# Substitutions in a minibinder against a Corynebacterium CAT RNA binding domain-containing protein

The target is a CAT RNA binding domain-containing protein from Corynebacterium.

Target sequence: MKIVRVLNNNVVLATRDDGGEVVLTGWGLGFGKKAGQPVDKSKVKQVFVPEHGRNVDNMGSLLASLDLDYVDLATNLVDGVAGALIPHPESATVIALADHIQMSIKGRA

Starting binder sequence: PSSAEEFFRKLLLQFIYAFKKPRSDGDDFEETFDEFFDRMEKRVAKSNDPFAIRFVKKLKDAFKANLDLIKRLVKRQ

Co-folded model of the target and the binder:
Amino acid sequence: MKIVRVLNNNVVLATRDDGGEVVLTGWGLGFGKKAGQPVDKSKVKQVFVPEHGRNVDNMGSLLASLDLDYVDLATNLVDGVAGALIPHPESATVIALADHIQMSIKGRA
Amino acid sequence: PSSAEEFFRKLLLQFIYAFKKPRSDGDDFEETFDEFFDRMEKRVAKSNDPFAIRFVKKLKDAFKANLDLIKRLVKRQ
């Protein structure tokens, strides 16, 4: 995978070997990196594939605006329920859930 | 999102909202979590809906597996 754009230190837009664009998250994944460089696969925590016909840049911007701990929590909850009940959860569902959890918890005070 | 995904998201947000509210002193976060899911499990058992029963069971297990992360995020507030 090669970096198309660094969105922040932890979020990058990349192309897979088949040419598909994805958003990658991981601690330090984008730090010190530039477009065209290979992705450090050891730092990749998650791969977010846009739904068919969706704008990968919008998905990347949303992920870059979120604290990745909330993304991790949302992913774990969705994966825990997935299977026969939600066989192929959309990336947008995980991201929307992460945003709602973040807004709810950070709004406690 | 599908109706199953929307149901899951709404149930999760009800849990997060219930946890946001101040509790009496001495309340354990795990006790609040157990109270929420005990109520939910009783409600879905009355519905006799096998999808709802499985959904609540899986969600409860997923929350239990992530309790340390949830506690850390709430405390960081």
């Amino acid at each position: 995978m090669k970096i198309v754009r660094v969105l922040n230190n932890n979020v990058v837009l990349a192309t897979r070997d088949d040419g598909g664009e994805v958003v990658l998250t991981g601690w330090g994944l984008g730090f010190g990196k530039k477009a065209g460089q290979p992705v450090d696969k050891s730092k990749v925590k998650q791969v977010f594939v846009p739904e068919h016909g969706r704008n990968v840049d919008n998905m990347g911007s949303l992920l870059a605006s979120l604290d990745l701990d909330y993304v991790d929590l949302a992913t774990n909850l969705v994966d825990g329920v997935a299977g026969a009940l939600i066989p192929h959860p959309e990336s947008a569902t995980v991201i929307a859930l992460a945003d709602h959890i973040q807004m709810s918890i950070k709004g406690r005070a | 999102p599908s109706s199953a995904e929307e149901f899951f998201r709404k149930l999760l947000l009800q849990f997060i909202y219930a946890f946001k509210k101040p509790r009496s002193d001495g309340d354990d976060f795990e006790e609040t979590f157990d109270e929420f899911f005990d109520r939910m499990e009783k409600r879905v058992a009355k519905s006799n809906d096998p999808f709802a029963i499985r959904f609540v069971k899986k969600l409860k297990d997923a929350f239990k597996a992530n309790l340390d992360l949830i506690k850390r995020l709430v405390k960081r507030q």

All structures and binding effects described here are computed, not measured.

## Trial 1: Asn66Ser, Leu69Tyr and Gln77Asn

Together, Asn66Ser, Leu69Tyr and Gln77Asn are a large predicted loss for binding relative to the starting design, which remains the current lead. In the binder's third helix, Asn66 hydrogen-bonds to target Asn76, and Leu69 rests against target Asp72 and Leu73. Serine may be too short to keep that bond, but the variant cannot be placed reliably, so the cause is uncertain.

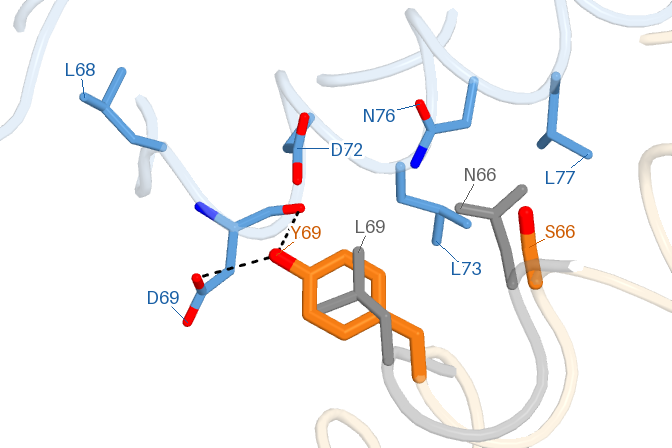
Leu69Tyr and Asn66Ser near target Asp72, Leu73 and Asn76, with old side chains in gray, new ones in orange and target residues in blue. In every panel, a dashed line is a polar contact in that particular model; the discussion ignores those that don't recur across predictions.

## Trial 2: Phe51Leu and Ala62Lys

For the binder carrying Phe51Leu and Ala62Lys, predicted association is strongly disfavored relative to the current lead. Binder Phe51 covers target Leu85, while Ala62 fits against target Leu77 and Gly80. No dependable complex emerges, possibly because a long, charged lysine replaces a methyl group in a close, nonpolar spot.

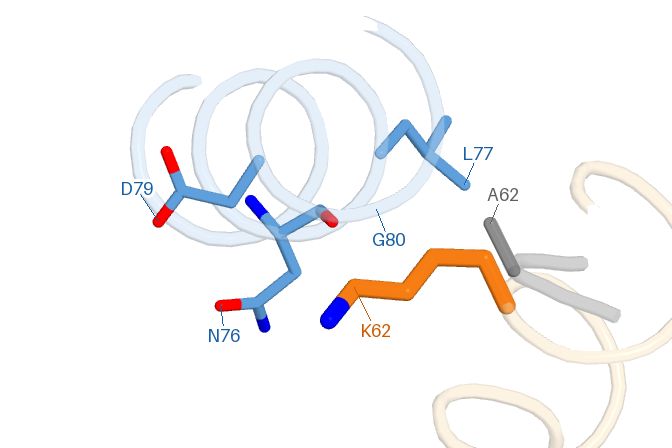
Ala62Lys beside target Asn76, Leu77 and Gly80.

## Trial 3: Phe8Leu and Phe55Val

For the Phe8Leu and Phe55Val variant, predicted affinity improves, and it becomes the current lead. In the first helix, Leu8 keeps target Val81 and Ile86 but gives up Leu77, Val78 and Leu97. Val55, in the third helix, only grazes target Val81 and Leu85. Meanwhile, binder Ala4, Glu5 and Ile16 gain contacts with target Ile86, Glu90 and Leu97, respectively. The smaller side chains may let the helices settle differently.

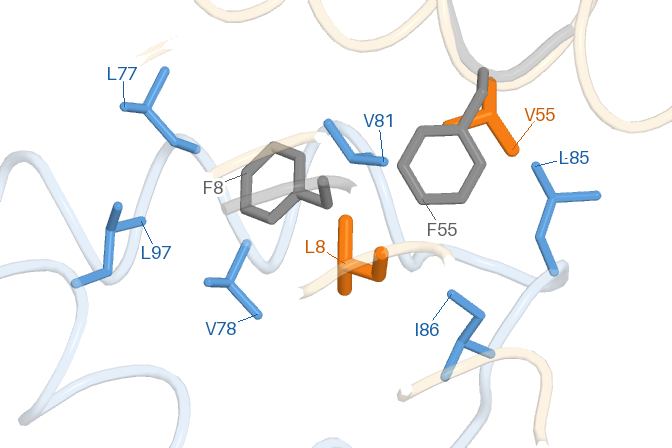
Phe8Leu and Phe55Val with target Leu77, Val81, Leu85, Ile86 and Leu97.

## Trial 4: Arg54Val and Leu59Val

The binder bearing Arg54Val and Leu59Val is predicted to stick less well than the current lead. Val59 still touches target Val81, but Val54 loses arginine's contact with target Leu85, and binder Ile16 leaves target His100. Arginine's long aliphatic stem may provide cover that valine cannot, and valine is also a poorer helix former than either residue it replaces.

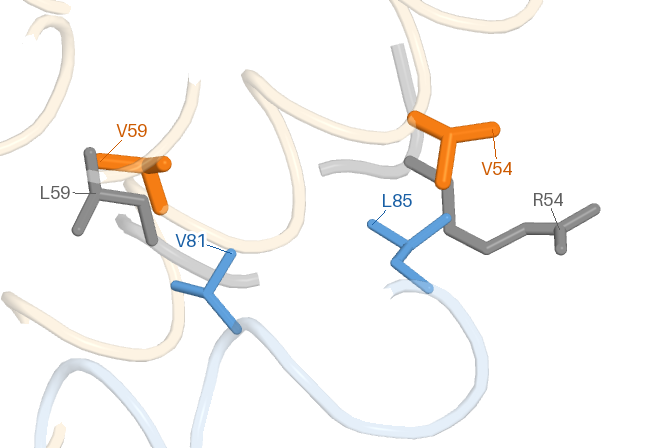
Leu59Val and Arg54Val near target Val81 and Leu85.

## Trial 5: Arg23Phe, Asn66His and Arg76Phe

By prediction, Arg23Phe, Asn66His and Arg76Phe are a major loss for binding. The variant has no well-defined position on the target. It removes a like-charge pairing between binder Arg23 and target Arg108, but also replaces the hydrogen-bonding Asn66 and the binder's Arg76, which forms salt bridges with target Asp67 and Asp69. Those polar losses plausibly outweigh any relief.

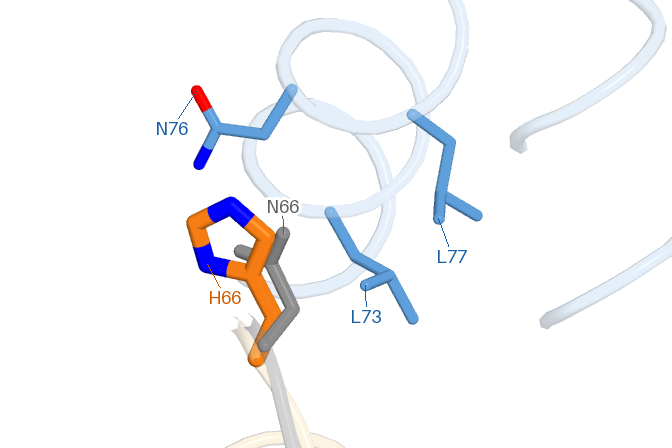
Asn66His beside target Leu73, Asn76 and Leu77.

## Trial 6: Ile16Phe, Lys21Asn and Leu73Tyr

With Ile16Phe, Lys21Asn and Leu73Tyr, modelled association is heavily disfavored. In the current lead, binder Ile16 meets target Leu97 and His100, Lys21 makes a backbone hydrogen bond to target Arg108, and binder Leu73 lies against target Asp69 and Tyr70. Two new aromatic rings may crowd these sites, although the complex is too uncertain to show it.

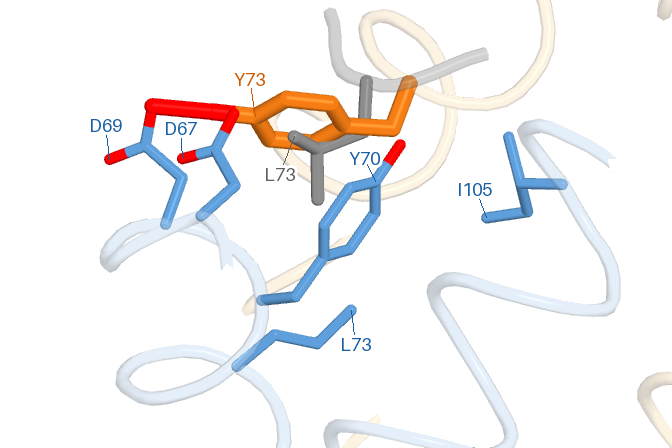
Leu73Tyr near target Asp69, Tyr70 and Leu73.

## Trial 7: Leu8Phe, Arg9Leu and Phe63Met

For the Leu8Phe, Arg9Leu and Phe63Met variant, computed affinity declines. Phe8 regains target Leu77 and Val78, and Met63 engages target Leu77 more fully. Leu9 reaches target Leu97 but forfeits arginine's salt bridge to target Glu90 and hydrogen bond to Thr93. The contacts gained in trial 3 also disappear, suggesting that extra nonpolar contact does not compensate for these losses.

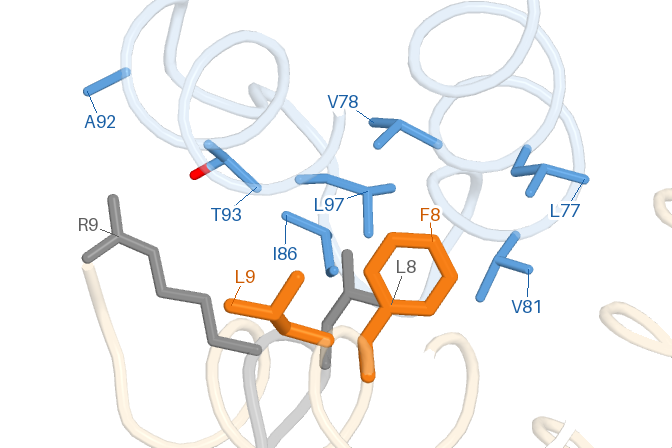
Leu8Phe and Arg9Leu with target Leu77, Val78, Thr93 and Leu97.

## Trial 8: Leu12Arg, Phe19Glu and Val74Phe

The binder bearing Leu12Arg, Phe19Glu and Val74Phe is expected to stick far worse than the current lead. All three original side chains meet hydrophobic target residues: Leu12 at Leu97, Phe19 at Ile101 and Ile105, and Val74 at Ile105. No credible arrangement is found, consistent with the cost of burying two charges and adding bulk there.

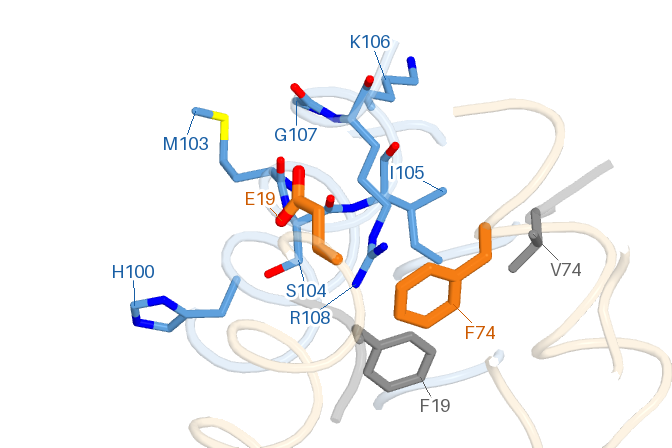
Phe19Glu and Val74Phe, laid onto the earlier design's pose, near target Ser104, Ile105 and Arg108.

## Trial 9: Glu5Gln, Phe19Ile and Gln77Lys

The combination of Glu5Gln, Phe19Ile and Gln77Lys is a predicted loss for binding. Gln5 avoids the like-charge pairing with target Glu90, but loses hydrogen bonds to that residue's backbone and to target Thr93. Ile19 touches target Ser104 instead of Ile101 and Ile105. Binder Lys21 and position 19 both lose their backbone bonds to target Arg108, and a new bond from Lys77 to that residue's backbone apparently does not make up the difference.

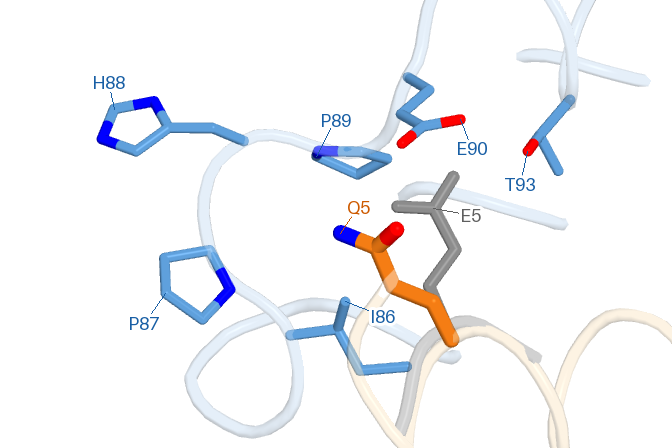
Glu5Gln beside target Ile86, Pro89, Glu90 and Thr93.

## Trial 10: Phe19Leu and Asn66Val

For the binder carrying Phe19Leu and Asn66Val, computed association is strongly disfavored, and its placement is unresolved. Leucine offers less surface than phenylalanine to target Ile101 and Ile105, and valine's side chain cannot hydrogen-bond to target Asn76. Either change could be responsible.

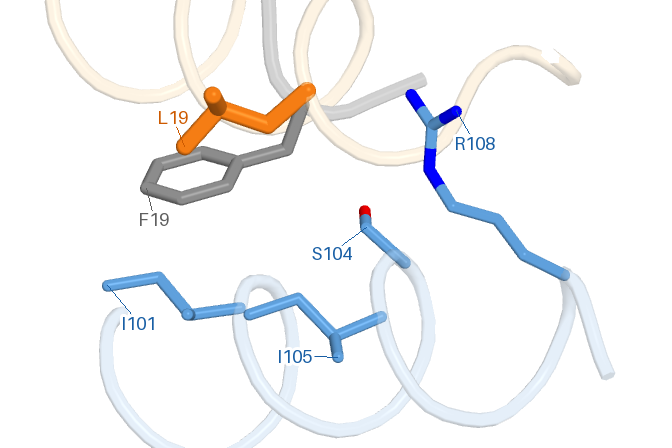
Phe19Leu, laid onto the earlier design's pose, near target Ile101, Ser104 and Ile105.

## Trial 11: Phe15Trp, Phe63Pro and Asn66Gly

For the Phe15Trp, Phe63Pro and Asn66Gly variant, predicted affinity falls sharply. Binder Phe15 contacts target Leu77, which Phe63 only brushes, and glycine removes the side chain that bonds to target Asn76. No reliable complex results. Proline and glycine both tend to destabilize helices, so the third helix itself may suffer.

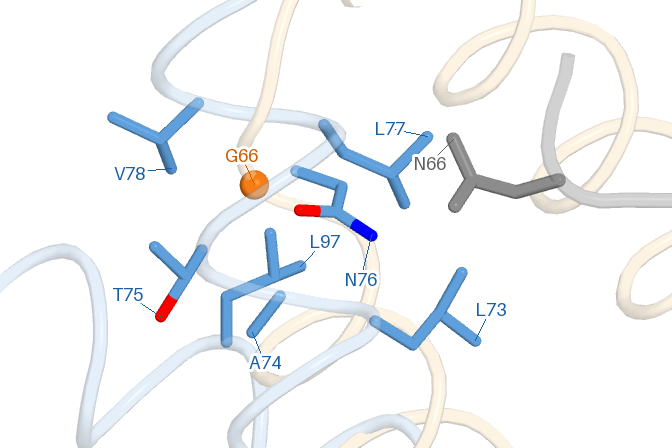
Asn66Gly, laid onto the earlier design's pose, near target Leu73, Asn76 and Leu77.

## Trial 12: Phe51Ile and Leu73Ile

The binder bearing Phe51Ile and Leu73Ile is predicted to stick much less well than the current lead. Ile51 scarcely reaches target Leu85, and binder Phe19 loses its backbone bond to target Arg108. Ile73, however, keeps target Asp69 and Tyr70 and adds target Leu73. These mixed changes do not explain the size of the decline.

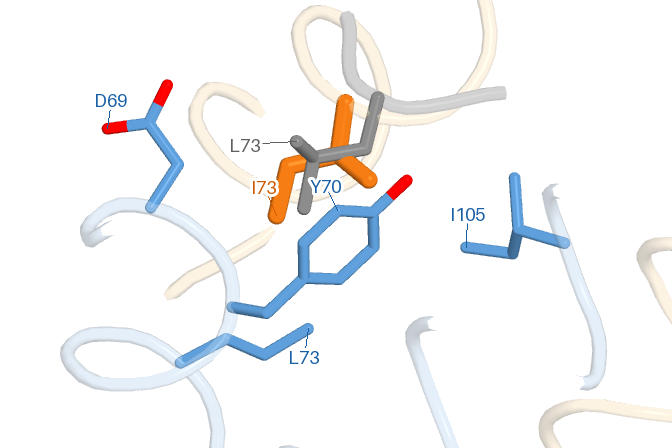
Leu73Ile with target Asp69, Tyr70, Leu73 and Ile105.

## Trial 13: Ile16Val, Arg23Ser and Gln77Asn

Ile16Val, Arg23Ser and Gln77Asn are a large predicted gain for binding, and this variant becomes the current lead. Val16 keeps target His100 but releases Leu97. Ser23, in a loop, makes no lasting contact and removes the positive charge near target Arg108. The terminal Asn77 retains target Ile105 and Lys106 and adds a hydrogen bond to Tyr70. Reduced repulsion and the new bond could both help, but neither is isolated, and both positions also change in unfavorable variants (trials 1 and 5).

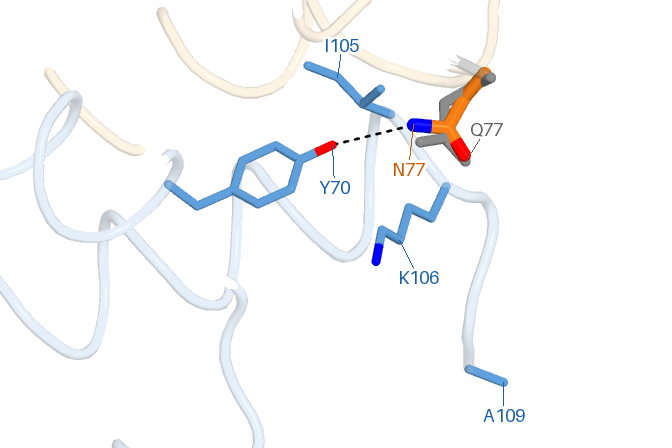
Gln77Asn near target Tyr70, Ile105 and Lys106.

## Trial 14: Asn66Pro and Arg76Ala

With Asn66Pro and Arg76Ala, predicted association is strongly disfavored relative to the current lead. The binder gives up the side chains that bond to target Asn76, Asp67 and Asp69, and proline may kink its third helix. The modelled complex is too doubtful to separate these effects.

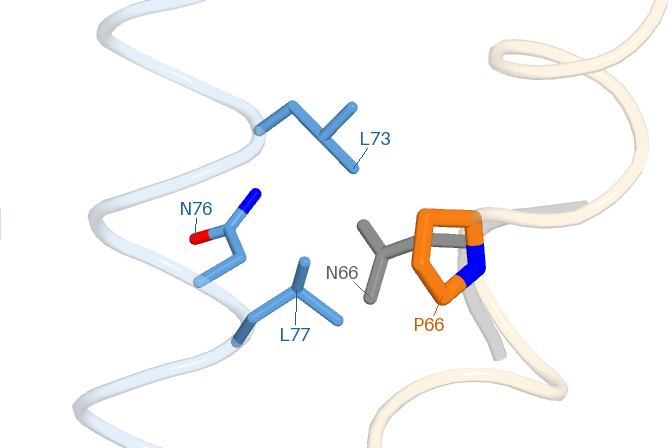
Asn66Pro beside target Leu73, Asn76 and Leu77.

## Trial 15: Ala4Ser and Phe51Ile

For the Ala4Ser and Phe51Ile variant, modelled affinity declines. Ser4 loses alanine's faint contact with target Leu85 and Ile86, while Ile51 still meets Leu85. Binder Glu5 loses its contact with target Pro89 and its bond to the Glu90 backbone. A polar serine may suit this nonpolar edge poorly, although Phe51Ile also accompanies the decline in trial 12.

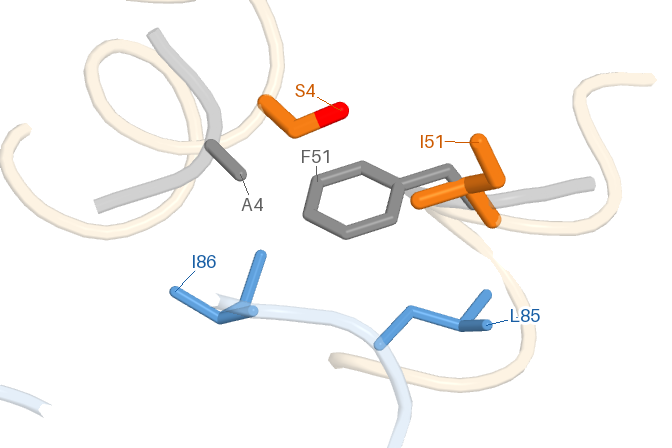
Phe51Ile and Ala4Ser near target Leu85 and Ile86.

## Trial 16: Phe63Tyr, Leu69Phe and Asn77Gln

The binder bearing Phe63Tyr, Leu69Phe and Asn77Gln is predicted to stick better than the current lead, and replaces it. Tyr63, like phenylalanine, only skims target Leu77. Phe69 extends leucine's contact with target Leu73 to Asp69 and Asp72, while Gln77 gives up the bond to target Tyr70, which is evidently dispensable here. Broader coverage by Phe69 is a plausible contributor. If so, the loss with the similar Tyr69 in trial 1 would reflect its hydroxyl or the accompanying substitutions.

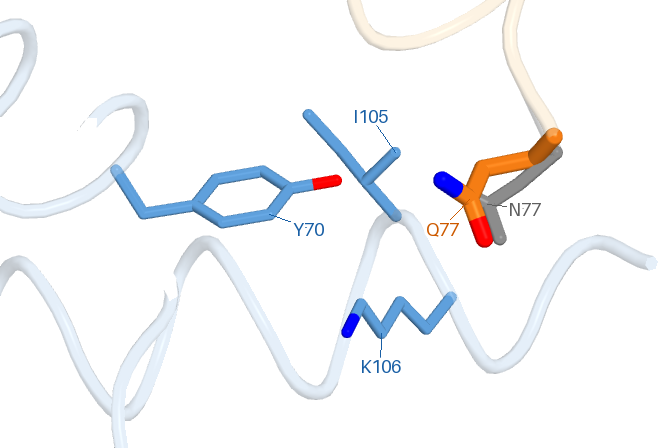
Asn77Gln with target Tyr70, Ile105 and Lys106.

## The final design

The best design overall comes from trial 16. It carries Phe8Leu, Ile16Val, Arg23Ser, Phe55Val, Phe63Tyr and Leu69Phe, with position 77 back to glutamine. Its interface is modelled with confidence, and its predicted binding is far better than that of the starting design.

Final binder sequence: PSSAEEFLRKLLLQFVYAFKKPSSDGDDFEETFDEFFDRMEKRVAKSNDPFAIRVVKKLKDAYKANLDFIKRLVKRQ

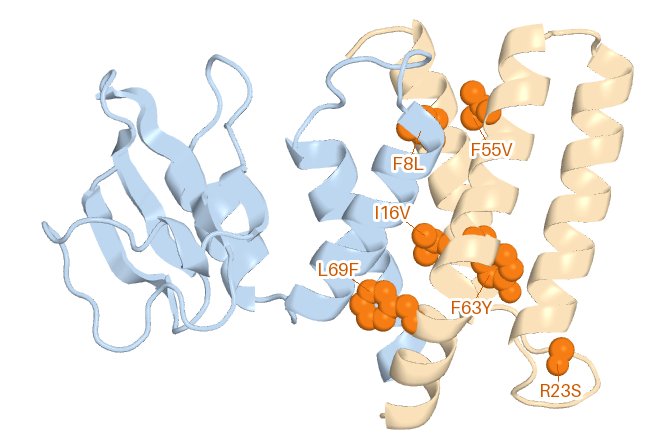
The whole final complex, with the target in pale blue, the binder in pale orange and side chains that differ from the start as orange spheres.

## What the target wants from a binder

The predictions favor nonpolar cover from the binder's first and third helices over target Leu73, Leu77, Val81, Leu85, Ile86, Leu97, Ile101 and Ile105. The preferred designs keep phenylalanine at binder positions 15, 19 and 51, leucine at 12, 59 and 73, valine at 74 and a small alanine at 62. Size matters by site: gains come with smaller side chains at 8, 16 and 55, and with a phenylalanine ring at 69.

Polar partners complete the interface. Binder Glu5 and Arg9 engage target Glu90 and Thr93, binder Arg76 pairs with target Asp67 and Asp69, and binder Asn66 bonds to target Asn76. Every variant that replaces Asn66 is predicted to bind far worse. A small, neutral residue at binder position 23 appears to suit the neighborhood of target Arg108.

The predictions argue against charges at binder positions 12, 19 and 62, aromatic bulk at 16, 73 and 74, and proline or glycine within the third helix. Because every trial combines substitutions, each single-position preference remains an inference.